# A minibinder against Actinomycetes riboflavin kinase

The starting design is an 84-residue helical minibinder, and its target is riboflavin kinase from Actinomycetes. All structures and outcomes here are predictions from modeled complexes, not measurements.

Target sequence: MSVVIEGVVEHGDARGRLLGFPTANLRLPGGPEHDGVWAARVLVPELGTWPATVSVGTRPTYYAADAVRLAEAHLLDFDGDLYERTIRVELLHLLREQVACATSAELVELIRDDVTRTRAQLAPN

Starting design: SKSFKEFFKEIKDAVKDFKKAVKSKEKKDKAYDIAAKLVDDVKEQYKDDPKLFKEAIDKIMEEFGLKIGSEAYLIMSQLRNQFQ

Computed backbone of the complex, before any changes:
């Protein structure tokens, strides 16, 4: 059974972004049950469905002690504008759990692998 | 340590190179290395203040127009969140 997240991609202002962080893609209510990095599909109304790498996890806020849980998506080969659109994210395949990396180089390698695996999992052939 | 304005001048070209590399199939692997070094430079600049580190990364993402949904945004956002 796939997980579906729907919401509006919002702008934050340059200084006082809502809750003290850039409004990335979508807020998720609830706990950590969907945390991780996923191969996903994103429906952008009138523009179609796009394969995406989606990171689900918490981000601290500048204004509150509680973290906010976000789904942050990279739509593969998409060169449009997502701001102010309602998008629908279907999480399809968990690629990995969120991990703590010792170095920036380690994290970028994981992200590179995530995108490569998303493309392989969701591409025809 | 350097003022934020002086530091930003130093990294401006690296951010431009990162944005170009992420869009290039030829240079995509280099883009990840540029991002890692850029974040490490910001981390060293603000090593005593994790909040300023995050604010600097956010300002880089905004000032250089990294769009939500792009790979560049994902990379920078994930690096920002990992290193507190």
């Amino acid at each position: 059974m796939s997980v579906v997240i729907e919401g509006v991609v919002e702008h934050g202002d340059a200084r006082g972004r809502l809750l003290g962080f850039p409004t990335a893609n979508l807020r998720l209510p609830g706990g950590p049950e969907h945390d991780g990095v996923w191969a996903a599909r994103v429906l952008v109304p009138e523009l179609g469905t796009w394969p995406a790498t989606v990171s689900v996890g918490t981000r601290p806020t500048y204004y509150a002690a509680d973290a906010v849980r976000l789904a942050e998506a990279h739509l593969l080969d998409f060169d449009g504008d997502l701001y102010e659109r309602t998008i629908r994210v279907e999480l399809l395949h968990l690629l990995r759990e969120q991990v703590a990396c010792a170095t920036s180089a380690e994290l970028v390698e994981l992200i590179r692998d995530d995108v490569t695996r998303t493309r392989a999992q969701l591409a025809p052939n | 340590s350097k003022s934020f304005k002086e530091f930003f001048k130093e990294i401006k070209d690296a951010v431009k190179d990162f944005k170009k590399a992420v869009k290039s199939k030829e240079k995509k692997d280099k883009a990840y290395d540029i991002a890692a070094k850029l974040v490490d430079d910001v981390k060293e600049q603000y090593k005593d203040d994790p909040k300023l580190f995050k604010e600097a990364i956010d300002k880089i993402m905004e000032e250089f127009g990294l769009k939500i949904g792009s790979e560049a945004y994902l990379i920078m956002s994930q690096l920002r969140n990992q290193f507190q």

The binder's helix 2 lies along the target helix spanning S104 to R112. Its helix 4 meets both that helix and the strands bearing S55, R59, E72 and H74. Binder helix 3 reaches target Y62, and the following loop sits near target L75 and Y83. Each mutant is built on the baseline, the best design up to that point.

## 1. Positions 82 and 83

The edits are Q to L at position 82 and F to Q at position 83. This mutant is predicted to bind less tightly than the baseline, which stays.

Binder Q82 hydrogen-bonds to the backbone of target V99, while binder F83 rests against target A102, T103, S104 and L107. Leucine cannot make that bond, and glutamine offers less nonpolar surface. The mutant cannot be placed reliably, so these explanations are inferences.

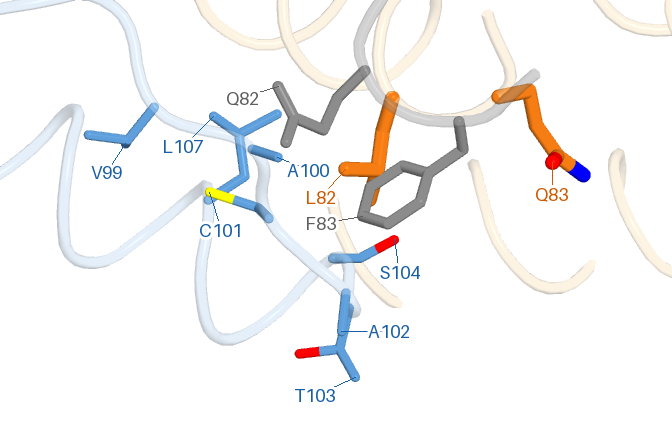
Q82L and F83Q near target V99, A102 and L107, with old side chains gray, new ones orange and target residues blue. Dashes in these pictures mark polar contacts in a single prediction; a bond that most other predictions lack is treated as absent in the text.

## 2. Positions 29 and 40

With D to W at position 29 and D to M at position 40, the binder is predicted to perform far worse. Both edits are dropped.

Binder D29 forms a salt bridge with target R112, and binder D40 hydrogen-bonds to target S104. No dependable complex emerges, but nonpolar replacements would plausibly forfeit both interactions.

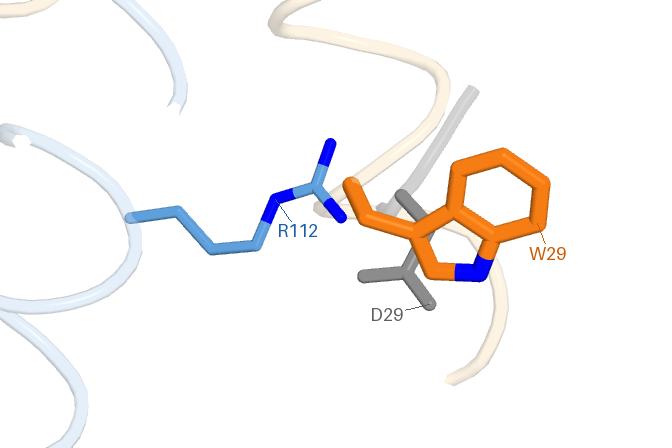
D29W beside target R112, with the mutant overlaid on the baseline pose.

## 3. Positions 32 and 74

Given Y to S at position 32 and L to Y at position 74, one would expect tighter binding. This mutant becomes the baseline.

Binder L74 touches only target H74, whereas tyrosine also spans S55, E72, A73 and I111. A ring with a hydroxyl seems suited to this partly polar surface. The binder's loop also gains contacts with target D81 and L82. Binder S32 keeps target V108 but loses R112, making position 74 the likelier source of the gain.

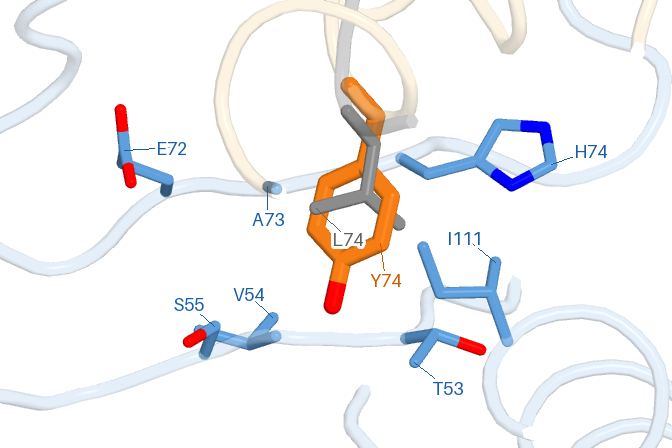
L74Y among target S55, E72, H74 and I111.

## 4. Positions 32 and 54

The binder carrying S to Y at position 32 and K to D at position 54 shows a predicted gain in affinity. Both edits carry forward.

The restored tyrosine covers target V108, I111 and R112, where serine reaches only V108. Binder position 54 touches target Y62 either way. The broader coverage probably helps, though the charge reversal may contribute.

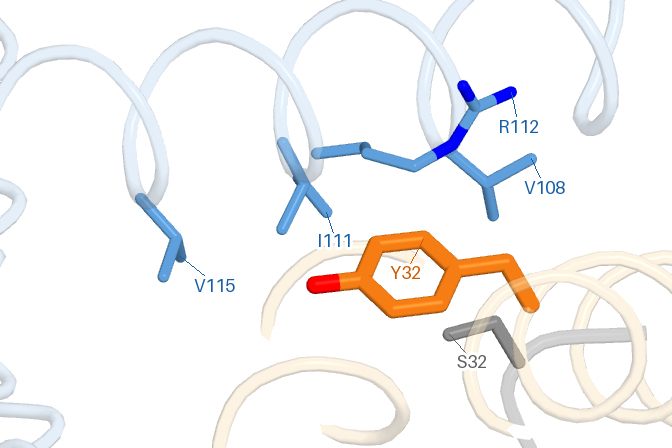
S32Y against target V108, I111 and R112.

## 5. Positions 32, 73, 79 and 84

The edits are Y to F at position 32, Y to V at position 73, L to Y at position 79 and Q to K at position 84. Their computed effect on binding is harmful, and the baseline stays.

The binder shifts. Its F32 loses target I111, its V73 lacks tyrosine's hydrogen bond to the target T23 backbone, and its Y79 loses target V108. New contacts with target P22, and between binder K84 and target P60, apparently fail to compensate.

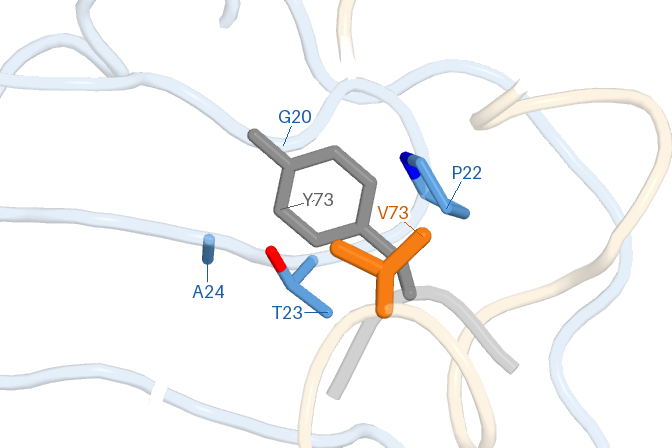
Y73V near target P22 and T23.

## 6. Positions 19, 54, 62 and 69

This mutant combines K to I at position 19, D to I at position 54, E to K at position 62 and G to W at position 69. It is predicted to bind more tightly, and becomes the baseline.

Binder W69 keeps glycine's backbone hydrogen bond with target L75 and adds a large ring against V9, F78, D81, L82 and Y83. Binder I54 adds target P60 to its Y62 contact, while binder positions 19 and 62 hardly engage. Covering these largely nonpolar patches is the likely benefit, although no edit is isolated.

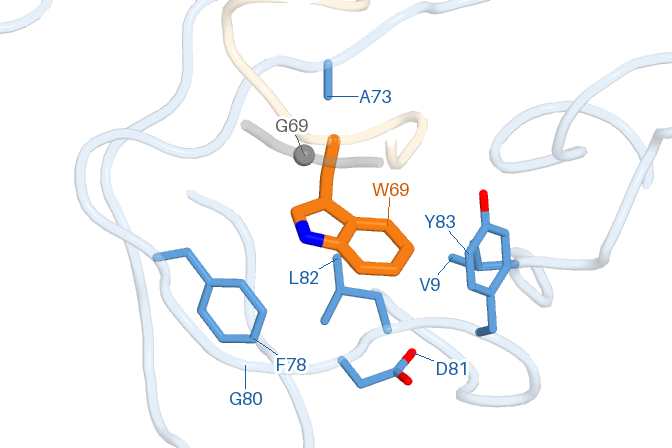
G69W among target V9, F78, L82 and Y83.

## 7. Positions 51, 55, 71 and 80

With K to L at position 51, E to D at position 55, E to N at position 71 and R to F at position 80, predicted performance is far worse. None is kept.

In the baseline, binder K51 touches target Y62, binder E71 meets target H74, and binder R80 hydrogen-bonds to the target P60 backbone, which phenylalanine's side chain cannot do. Binder E55 has no lasting contact. The mutant's placement is too uncertain to identify a cause.

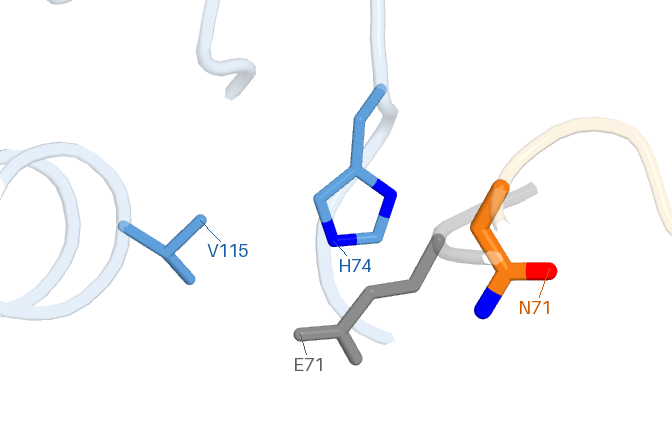
E71N near target H74 and V115, with the mutant overlaid on the baseline pose.

## 8. Positions 29 and 83

After D to N at position 29 and F to Q at position 83, one would expect much weaker binding. The baseline stays.

Binder N29 still hydrogen-bonds to target R112 but has no charge for a salt bridge. Binder Q83 only grazes target S104, where phenylalanine lies against T103 and S104. The binder also moves, and its W69 loses the bond with target L75. Both positions also change in earlier predicted losses, suggesting that the acid and the ring are worth keeping.

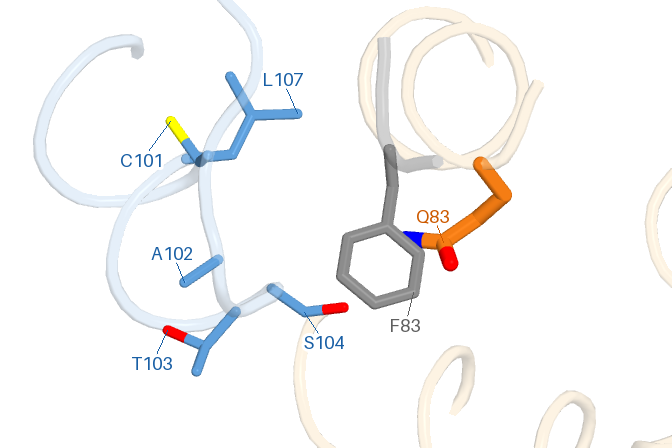
F83Q near target T103, S104 and L107.

## 9. Positions 67 and 71

The binder carrying K to L at position 67 and E to M at position 71 shows a large predicted loss of affinity. Neither edit is kept.

Binder position 67 trades target Y83 for P22. Binder M71 still touches target H74, but the backbone hydrogen bond there disappears. The whole binder repositions, losing contacts with target V9 and Y62, so the cost may be spread across the interface.

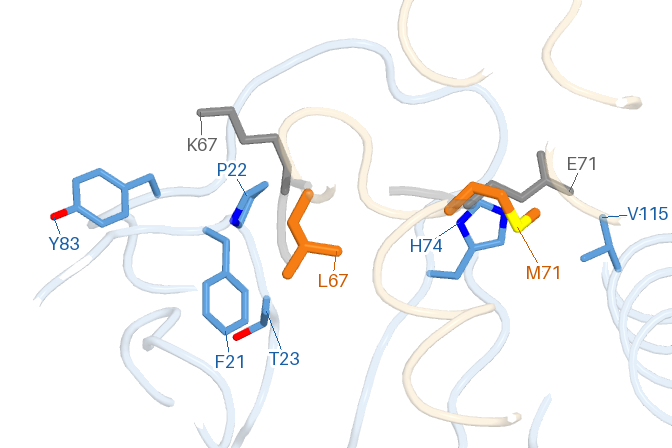
E71M and K67L near target P22, H74 and Y83.

## 10. Positions 68 and 84

The edits I to P at position 68 and Q to N at position 84 are predicted to benefit binding. They enter the baseline.

Binder P68 gives up target V9, keeps Y83 and adds P22, T23 and A24. Proline may also stiffen the loop in a useful shape. Binder N84 reaches target P60, where glutamine has no stable partner, and binder D58 now touches target F21.

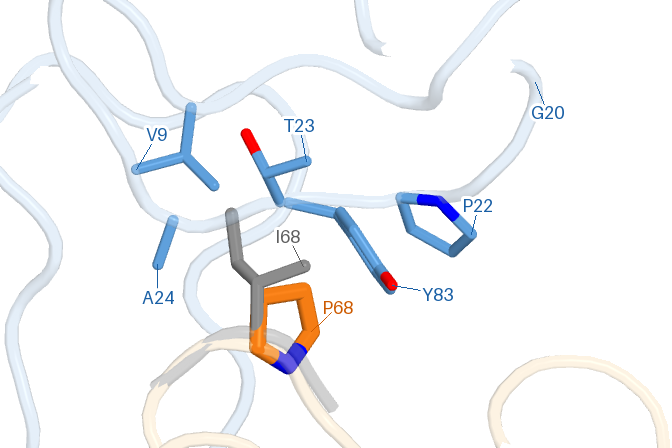
I68P beside target P22, T23, A24 and Y83.

## 11. Positions 41 and 51

With D to E at position 41 and K to Q at position 51, the mutant is expected to bind less tightly. The baseline stays.

Binder K51 lies against target Y62 and Y63, while glutamine reaches only Y62. Lysine's length and charge may suit these aromatic rings. Binder position 41 makes no persistent contact in either form, though an indirect effect remains possible.

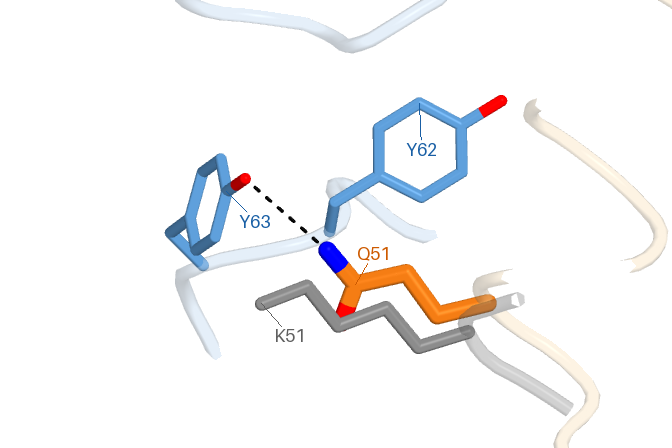
K51Q beside target Y62 and Y63.

## 12. Positions 70 and 78

The form with S to N at position 70 and Q to D at position 78 performs far worse in prediction. Both edits are dropped.

Binder S70 only brushes target H74, but binder Q78 hydrogen-bonds to target S55 and E72 and touches I111. Aspartate is shorter and would bring negative charge near E72. That is a plausible cause, though the mutant yields no trustworthy complex.

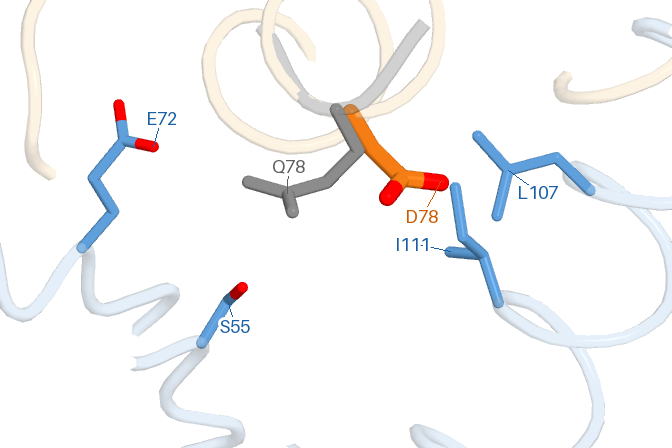
Q78D near target S55, E72 and I111, with the mutant overlaid on the baseline pose.

## 13. Positions 70 and 84

Given S to Y at position 70 and N to V at position 84, one would expect much weaker binding. The baseline stays.

Binder Y70, like serine, scarcely reaches target H74. Binder V84 largely withdraws from target P60, and binder R80 and N81 also lose interactions with that proline. These losses only partly explain so large a predicted drop.

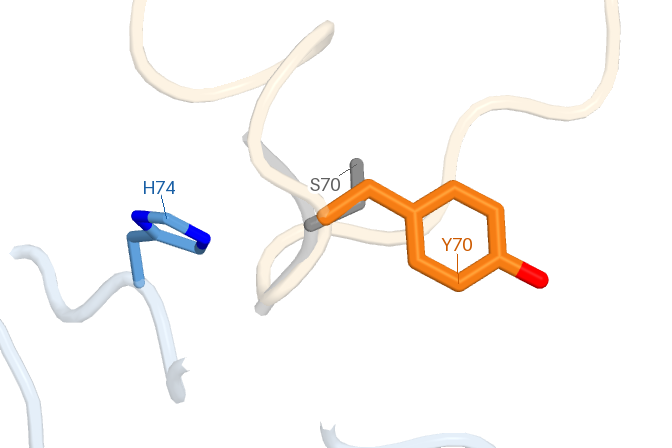
S70Y near target H74.

## 14. Positions 71 and 77

The binder carrying E to R at position 71 and S to L at position 77 shows about the same predicted affinity. The baseline is retained.

Binder R71 keeps target H74 and adds a backbone hydrogen bond to it, but approaches the like-charged R119. Binder L77 replaces hydrogen bonds to target R59 and E72 with packing against E72. Gains and losses may cancel, and an acid at binder position 71 seems dispensable.

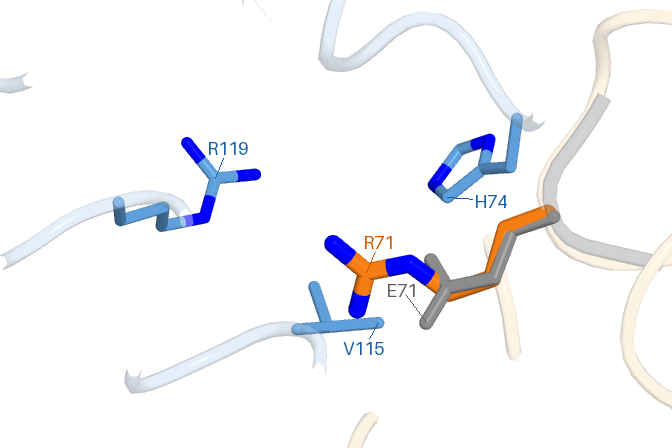
E71R near target H74, V115 and R119.

## 15. Positions 1, 69, 74 and 78

The edits are S to G at position 1, W to G at position 69, Y to F at position 74 and Q to N at position 78. Their predicted effect on binding is very harmful, and none is kept.

Binder G69 retains the backbone bond with target L75 but uncovers the patch around F78 and L82. Binder N78 still bonds to target S55 but no longer to E72. Binder F74 preserves tyrosine's contacts, and position 1 makes no lasting ones, so positions 69 and 78 are the likelier causes.

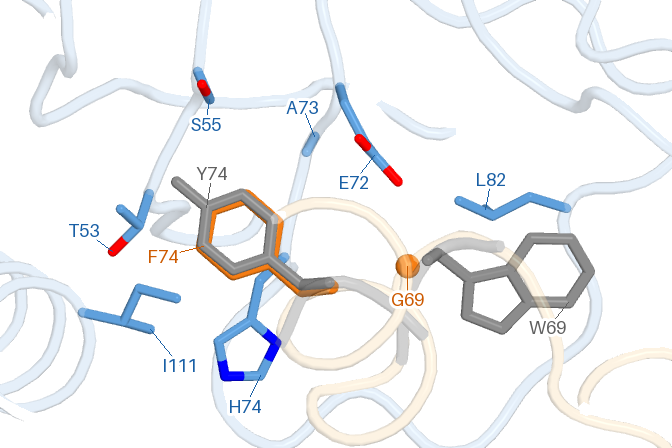
Y74F and W69G near target S55, E72, H74 and L82.

## 16. Positions 58 and 81

With D to E at position 58 and N to F at position 81, the mutant is predicted to bind less tightly. The baseline stays.

Binder E58 keeps the salt bridge to target R59 but loses F21. Binder F81 keeps target P60 and reaches Q98, but gives up R59 and the hydrogen bond to E72. Binder R80 gains a salt bridge with target E72 while losing its bond to P60. The larger side chains probably disturb this polar network.

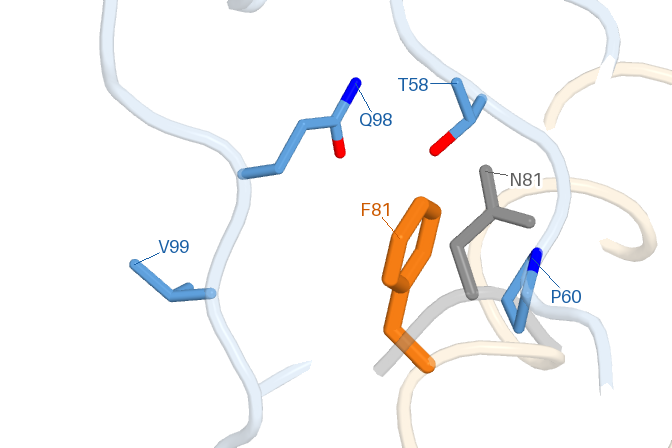
N81F near target P60 and Q98, with the baseline binder overlaid on the new pose.

## What the target wants

The best design overall is mutant 10, which has a confidently modeled interface and is predicted to bind far better than the start.

Final design: SKSFKEFFKEIKDAVKDFIKAVKSKEKKDKAYDIAAKLVDDVKEQYKDDPKLFIEAIDKIMKEFGLKPWSEAYYIMSQLRNQFN

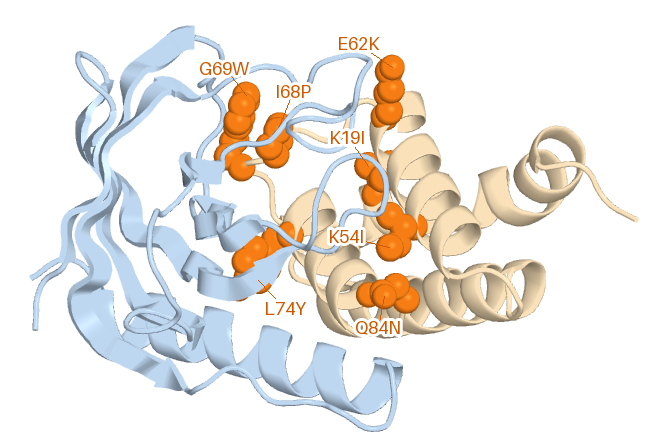
The final complex, with the target pale blue, the binder pale orange and side chains that differ from the start as orange spheres.

Because edits come in groups, individual preferences are inferred. The predictions favor large aromatics at three binder sites: W69 over target F78 and L82, Y74 across the strands bearing S55 and H74, and Y32 along the target helix. Binder L79 and F83 cover the start of that helix, P68 fits against target P22 to A24, and I54 and K51 meet the loop around target Y62.

They also favor specific polar partners: binder D29 for target R112, D40 for S104, D58 for R59, Q78 for S55 and E72, N81 for E72, and Q82 for the V99 backbone. Binder N84 rests against target P60.

On the binder, the predictions argue against neutralizing D29, shortening Q78, removing the rings at 69 or 83, and enlarging S70. Swapping hydrogen-bonding side chains for nonpolar ones usually accompanies a predicted loss, so added bulk looks most useful where it covers new target surface and leaves those bonds intact.